The target is an mRNA interferase from the PVC group.

Target sequence: MSDSFPKRGEIFWVCLDPTVGTEVKKTRPGLILSNNSSNKFSKRVIIAPITSSTEKCFQFQARIQMPKGVKKVMLDQIRSVDKVRLRGQICSVSQSEMQEVERALRVALALK

Starting binder sequence: SRFARRIRKQSDRYSEWEMIAIALVFERMGGKEPKSPEEAIAGVRRLLELTEKPTIRRALRRVLRRLS

Predicted complex (target, then binder):
Amino acid sequence: MSDSFPKRGEIFWVCLDPTVGTEVKKTRPGLILSNNSSNKFSKRVIIAPITSSTEKCFQFQARIQMPKGVKKVMLDQIRSVDKVRLRGQICSVSQSEMQEVERALRVALALK
Amino acid sequence: SRFARRIRKQSDRYSEWEMIAIALVFERMGGKEPKSPEEAIAGVRRLLELTEKPTIRRALRRVLRRLS
């Protein structure tokens, strides 16, 4: 059984363009939110997009450290995407960063 | 599990928000897969009691109908 699958907490380049095939017109970083059982066996993963904006960080956003600096994870813009849209892995968030992402996700989903 | 196998087999037929709703059910169950359709239904109903977000609630109701 292969262990090569996207894992919760990993950040990938994600192709959000509907174009089929290898052409890449738009990619943006995305954080894998789905659990690893789903990530291993499902065709799709849940991602939150990442923006380079350094402006105010709302309660439904989380700051993370990436190679080019601090970025924001947008938990109000989560997507379910086919794994074929994932390109290269960039990095992973720390455990403390993932805890902040989870807090922001609960705010974004209005969970009690 | 039966729910997990059904989801894997039919994942192309679920909308984006239905798949997000299913992932949330898994997360609320501690990441464990439901062992039966009844367990999955119970998970969906519990999440409906917890979220006020209309988009998620709509997706959860659609998932519930598919499981019933």

Every structure and binding effect here comes from a model's predictions, and none is an experimental finding.

Is S15->K, in the loop between the binder's first two helices, harmful or helpful to the complex? It is predicted to be very harmful. S15 only grazes target R44, yet with lysine there the model finds no reliable placement for the binder. A long, positive side chain beside an arginine may bring repulsion or crowding. The starting design remains the template, the best design so far and the one the next mutation is made on.

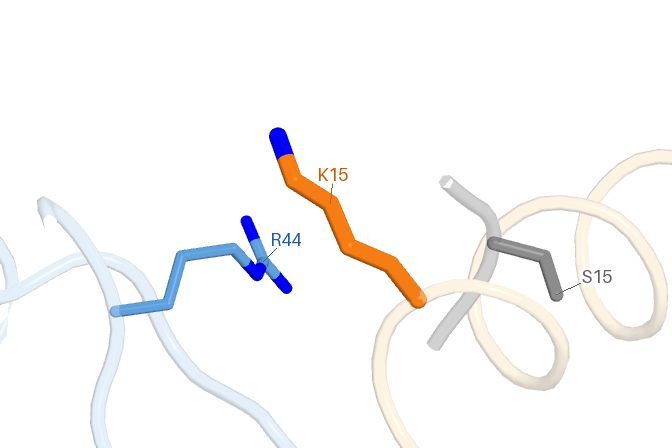
S15->K beside target R44, with the old side chain in gray, the new one in orange and the target's residues in blue. Only one of the repeated predictions is pictured each time, with dashes for its possible hydrogen bonds; the text follows the consensus of the predictions, so the two can differ.

Would K53->N, in the loop before helix 4, be a gain or a loss for binding? Neither one, by prediction. Asparagine rests against target L109 just as lysine does, so this contact seems to need no positive charge. Elsewhere, binder I20 picks up target S80, while binder E52 stops packing against target K112. The template keeps its lysine.

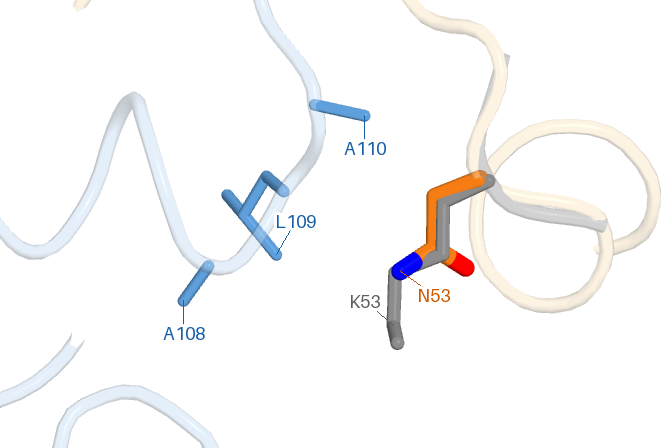
K53->N with target A108, L109 and A110.

Does Y14->Q, in the loop after helix 1, help or harm binding? It harms predicted binding severely. Y14 makes a backbone hydrogen bond to target R44, and the glutamine variant has no convincing docked position. Glutamine could offer the same backbone atoms, so that bond alone does not explain the loss. The tyrosine side chain may help hold the loop in shape, and it stays.

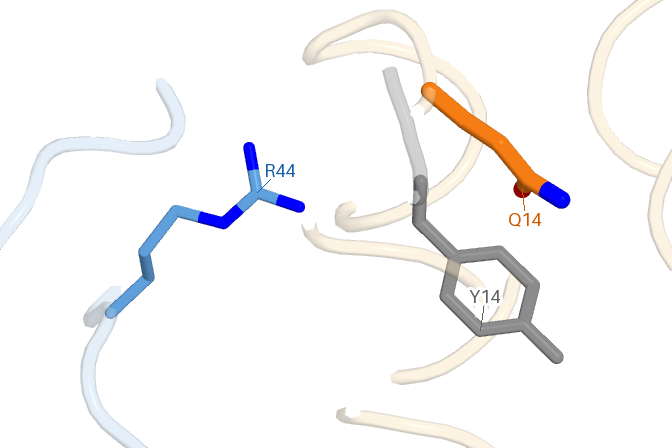
Y14->Q near target R44, with the variant overlaid on the template's pose.

Does Y14->F leave binding unchanged? Yes, the prediction is about the same. Phenylalanine keeps the ring, drops the hydroxyl and preserves the backbone bond to target R44. Set beside the glutamine result, this suggests that the ring matters and the hydroxyl is dispensable. With nothing gained, the template keeps Y14.

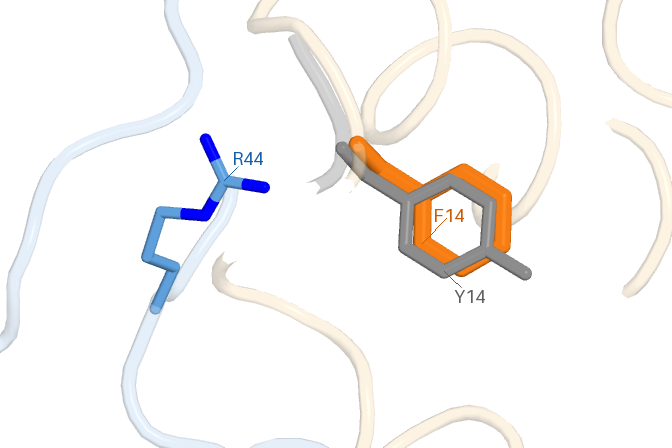
Y14->F near target R44.

Is binding gained or reduced with E16->I, in helix 2? It is sharply reduced in the model. E16 lies against target R79 and S80, forming a salt bridge with the arginine and a hydrogen bond to the serine's backbone. Isoleucine can supply neither polar interaction, which probably explains why no dependable complex emerges. The glutamate stays.

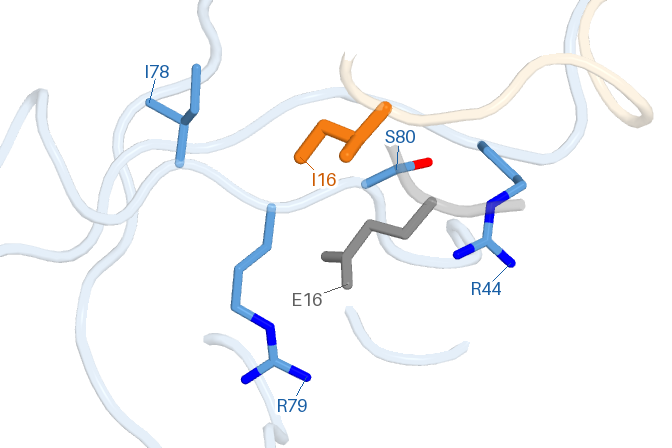
E16->I with target R44, I78, R79 and S80.

Does the D12->L + L24->N variant gain or lose affinity for the target? It loses a great deal of predicted affinity. In the template, D12 on helix 1 forms a salt bridge with target K43, and L24 on helix 2 packs against target L109. The pair removes a charge from a charged contact and puts a polar group at a hydrophobic one, and the model cannot place the binder reliably. Either mutation could be responsible, and both are dropped.

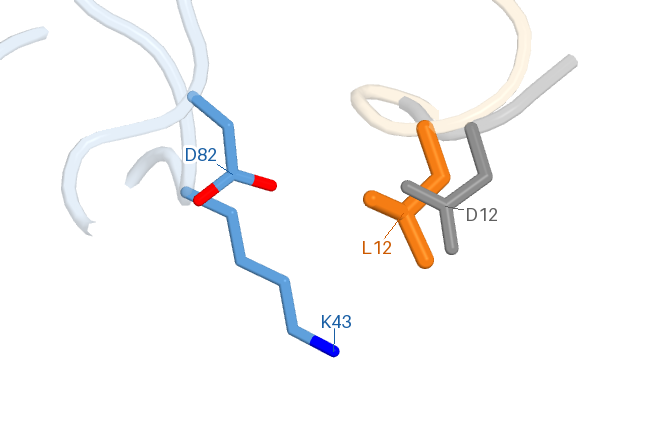
D12->L with target K43 and D82.

Is E33->S, in the loop after helix 2, harmful or helpful? Neither; it is roughly neutral in the prediction. E33 hydrogen bonds to target S37, which the shorter serine hardly reaches. A hydrogen bond that water can easily replace often contributes little, and that may be the case here. The template is unchanged.

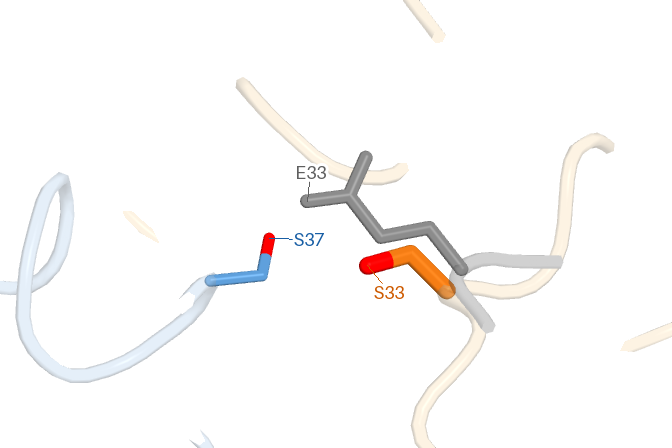
E33->S beside target S37.

Would E27->N + M29->L, both just beyond helix 2, be a gain or a loss? A predicted gain. E27 forms a salt bridge with target R8 but also sits near the like charge of target E102. Neutral N27 gives up both and hydrogen bonds to the backbone of target L33 and N35. M29 has no consistent contact, whereas L29 brushes target L105, R106, L109 and L111.

Trading a mixed electrostatic setting for backbone hydrogen bonds could help, as could bringing leucine toward a largely hydrophobic patch. The step does not separate the two effects, and both mutations enter the template.

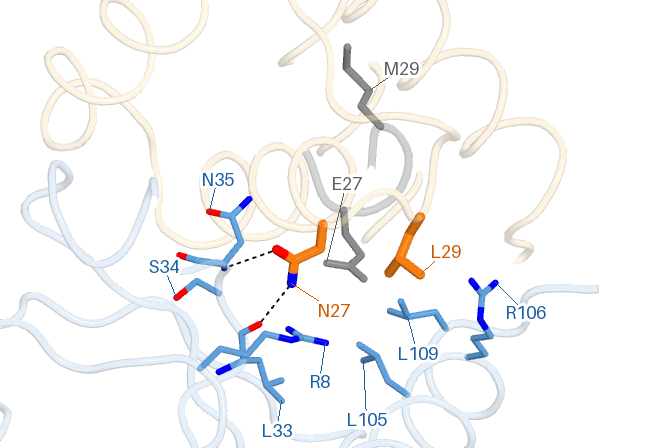
E27->N + M29->L with target R8, L33, S34, N35, L105, R106 and L109.

Does S11->D, in helix 1, help or harm binding? It harms it, according to the model. Aspartate keeps the serine's backbone hydrogen bond to target R44 and adds a hydrogen bond to target S42, while binder L29 gains contact with target I46. These contacts do not explain the decline, though partly burying a charge could cost more than the new bond repays. S11 stays.

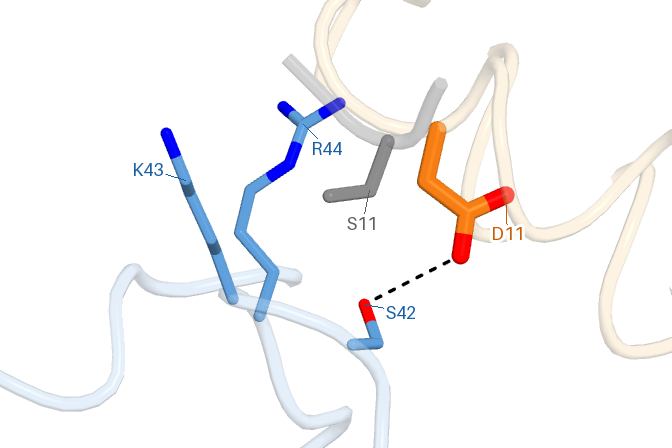
S11->D with target S42, K43 and R44.

Does R28->M, in the loop after helix 2, leave binding unchanged? No, predicted binding goes up a long way. In this template R28 has no lasting contact with the target. M28 packs against target L33, S34 and I46 and makes a backbone hydrogen bond to target R8. Its neighbor, binder L29, now lies against target E102 and R106, with a backbone hydrogen bond to R106.

A flexible, uncharged side chain seems to suit this partly hydrophobic site, which arginine could occupy only by burying its charge. Settling there may anchor the whole loop. Binder I20 loses its contact with target R79, and binder I56 its contact with target L109, but the balance is favorable and M28 joins the template.

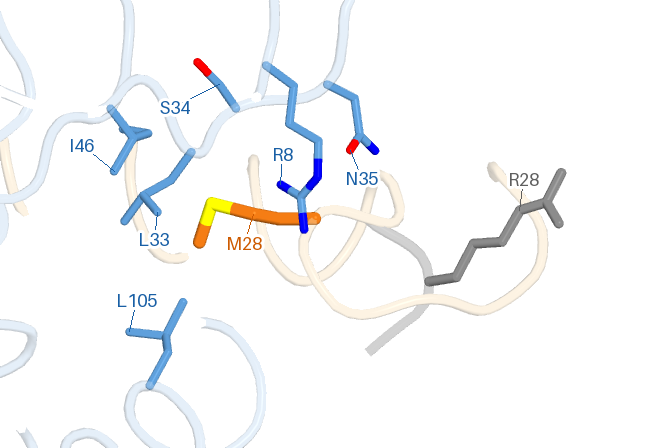
R28->M with target R8, L33, S34, N35, I46 and L105, the old binder overlaid on the new pose.

Is binding gained or reduced with L24->F, in helix 2? It is greatly reduced in the prediction. L24 packs against target L109, and with phenylalanine the binder has no trustworthy pose. Both side chains are hydrophobic, so the likely difficulty is fitting a larger, rigid ring into this space. The template keeps L24.

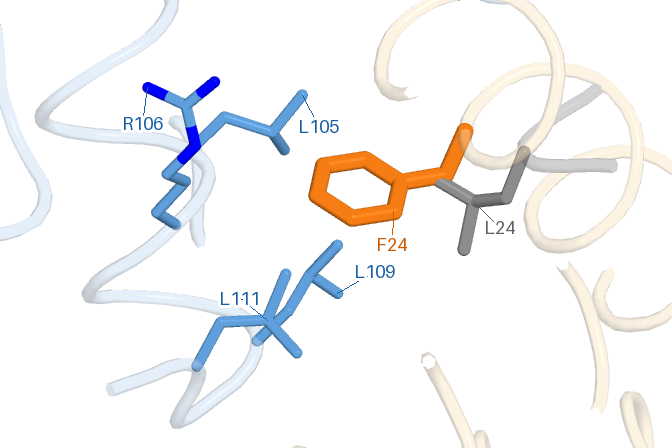
L24->F with target L105, R106, L109 and L111.

Does the Y14->D + N27->Y variant gain or lose affinity? It is expected to lose much of it. In the template, Y14 makes its backbone bond to target R44, and N27 by now only skims target N35. With both loop positions changed, no credible complex forms in the model. Losing the ring at 14 would fit the glutamine result, but a bulky tyrosine at 27 may also interfere. Neither mutation is kept.

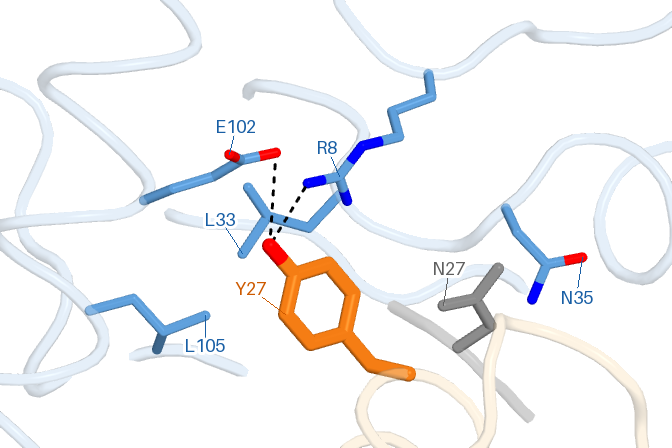
N27->Y with target R8, L33, N35, E102 and L105.

Is D12->Y + E16->L harmful or helpful to the complex? Very harmful, the model predicts. These mutations, in helices 1 and 2, remove the salt bridges to target K43 and R79 along with the hydrogen bond to the backbone of target S80. The binder no longer docks with any certainty. Since isoleucine at 16 has a similar effect alone, leucine could account for this result, and the cost of changing D12 remains unknown. Both acidic residues stay.

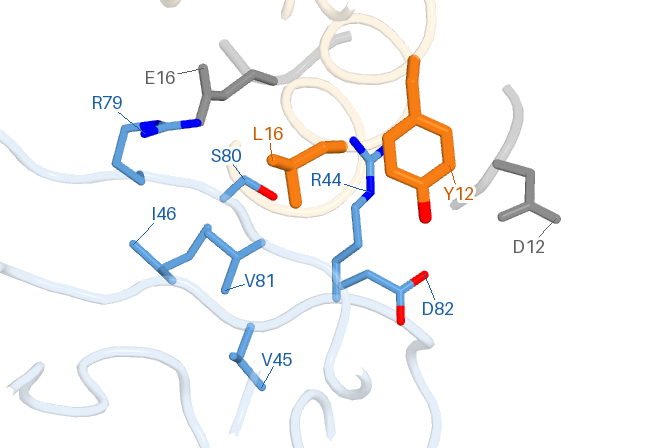
D12->Y + E16->L with target R44, V45, I46, R79, S80, V81 and D82, the variant overlaid on the template's pose.

Would L24->V be a gain or a loss for binding? A large predicted loss. Valine still packs against target L109, but the binder shifts on the target. Binder R8 leaves target S37 and S38 for F41, and binder D12 loses its salt bridge with target K43. New contacts, from binder I20 to target R79 and from binder F26 to target N35, evidently do not compensate. In this template the smaller side chain seems to let the binder slip into a poorer position, and L24 stays.

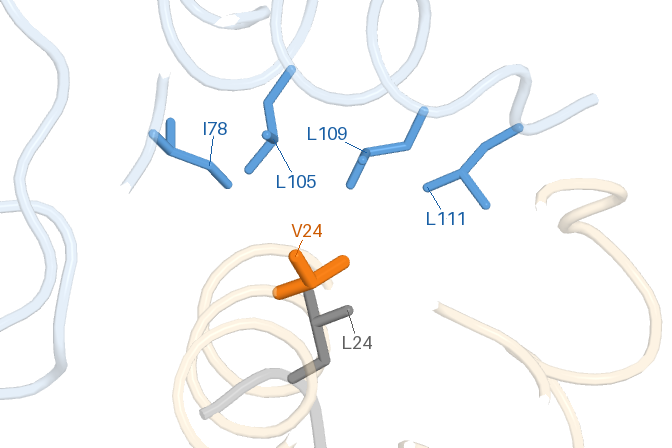
L24->V with target I78, L105, L109 and L111.

Does L50->Y, in helix 3, help or harm binding? It does considerable harm to predicted binding. L50 shares a backbone-to-backbone hydrogen bond with target K112, whereas Y50 makes only glancing contact with target A110 and K112. Binder E52 also loses its backbone bond to target A110, and binder L29 loses its bond to target R106 and its packing against E102. The larger ring may disturb how the binder meets the end of the target chain. The leucine is retained.

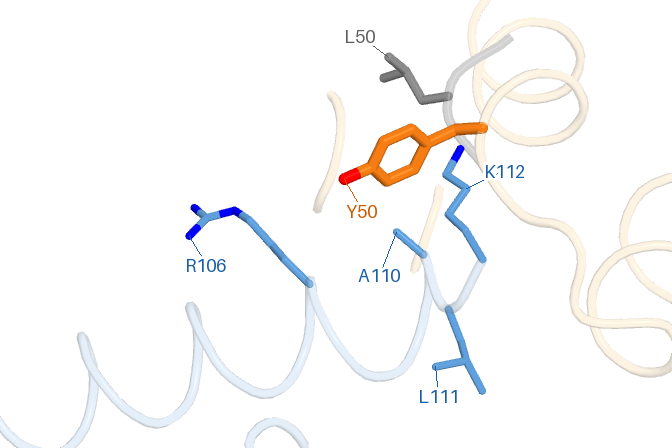
L50->Y with target R106, A110, L111 and K112.

Does R8->Y + E52->K leave binding unchanged? No, computed binding goes up. On helix 1, binder R8 lies against target S37 and S38, and Y8 extends that contact to F41 and S42. Nearby, binder K9 gains contact with target F41, and binder S11 hydrogen bonds to target S42 and the backbone of K43. In the loop after helix 3, E52 has a salt bridge with target K112 and a backbone bond to A110, while K52 merely brushes A110. The backbone bond from binder L50 to target K112 also disappears.

The contacts suggest that a broad aromatic ring seats helix 1 better and outweighs these losses, but neither mutation is tested alone. Both pass into the template.

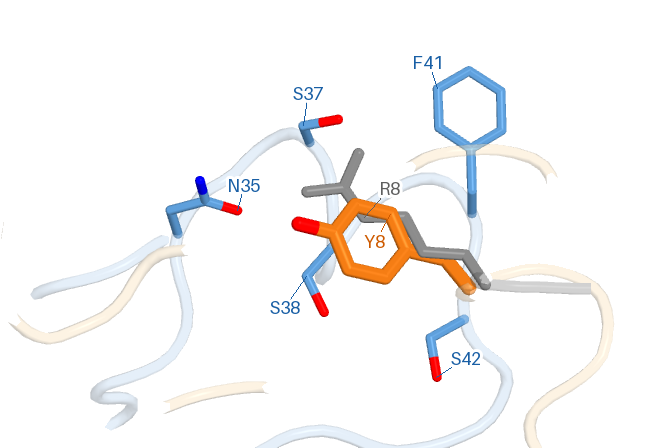
R8->Y with target N35, S37, S38, F41 and S42.

Is binding gained or reduced with A23->P, in helix 2? It is heavily reduced, by prediction. Proline packs against target I46 as alanine does, and with contacts both gained and lost elsewhere, the interface offers no clear explanation. Proline lacks the backbone hydrogen that a helix uses for its internal bonds, so strain in helix 2 is a plausible cause. A23 stays.

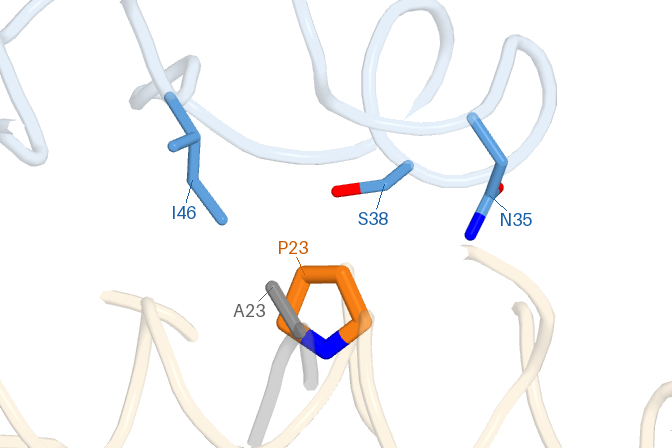
A23->P with target N35, S38 and I46.

Does the L24->V variant gain or lose affinity when made on the present template? It gains predicted affinity. Where leucine packs against target L109, valine only lightly touches L109 and L111. However, binder W17 now packs against target I78 and L109, and binder I20 gains target I46 while giving up R79. Binder N27 and E33 lose some contact with target N35.

The shorter side chain may let helix 2 settle so that its other hydrophobic residues reach the target. The same mutation is strongly unfavorable before R8->Y + E52->K, so its effect depends on that background, perhaps because helix 1 is now held more firmly. V24 enters the template.

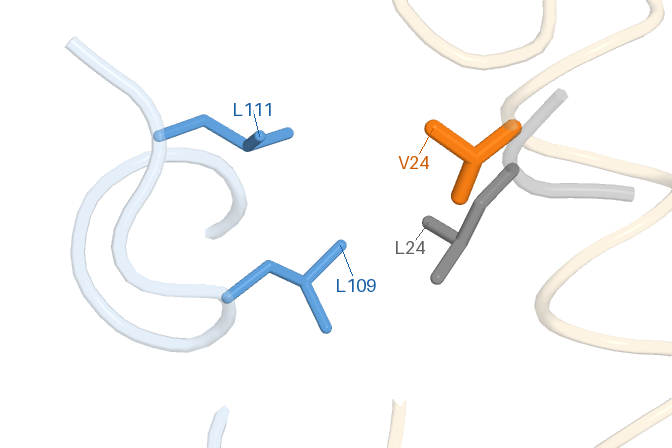
L24->V with target L109 and L111.

Is W17->R, in helix 2, harmful or helpful? Harmful, in the model. Tryptophan covers target I78 and L109, while arginine finds no stable contact there. Binder V24 gains packing against target L109, but binder I20 trades target I46 for R79, and binder F26 and N27 lose their hydrogen bonds to target N35. A charged side chain is probably a poor substitute for a large ring on this hydrophobic surface, and W17 stays.

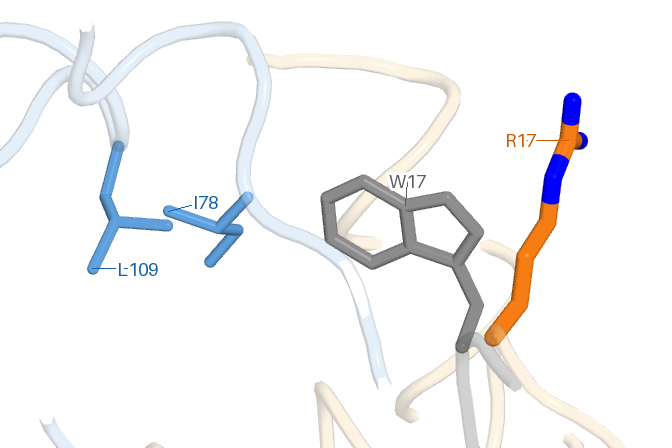
W17->R with target I78 and L109.

The best design overall therefore carries R8->Y + L24->V + E27->N + R28->M + M29->L + E52->K. Its predicted binding is far better than that of the starting design, and the model places its interface with confidence.

Final binder sequence: SRFARRIYKQSDRYSEWEMIAIAVVFNMLGGKEPKSPEEAIAGVRRLLELTKKPTIRRALRRVLRRLS

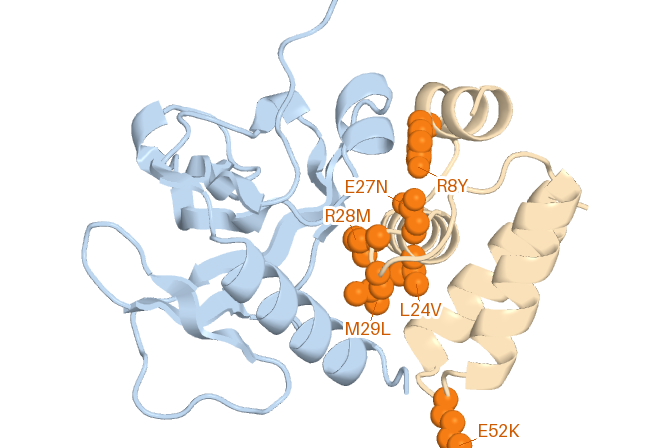
The whole final complex, with the target in pale blue, the binder in pale orange and the side chains that differ from the start as orange spheres.

What, then, does this target want from a binder? The predictions favor hydrophobic side chains across its nonpolar surface: methionine at binder position 28 against target L33 and I46, tryptophan at 17 against I78 and L109, and isoleucine at 20 against I46 and I78. The best design also has leucine at 29 beside target L105 and R106, asparagine at 27 bonding to target N35, and tyrosine at 8 over target S37, S38, F41 and S42, although each arrives with a partner mutation.

The predictions also favor glutamate at 16 for target R79 and S80, and an aromatic ring at 14, whose backbone bonds to target R44. Aspartate at 12 pairs with target K43 and seems worth keeping, though it is never changed alone. Position 24 suits leucine or valine, depending on the rest of the binder, while 33 and 53 each tolerate a smaller polar residue.

They disfavor aspartate at 11, lysine at 15, a hydrophobic residue at 16, arginine at 17 or 28, proline at 23, and a bulky ring at 24 or 50.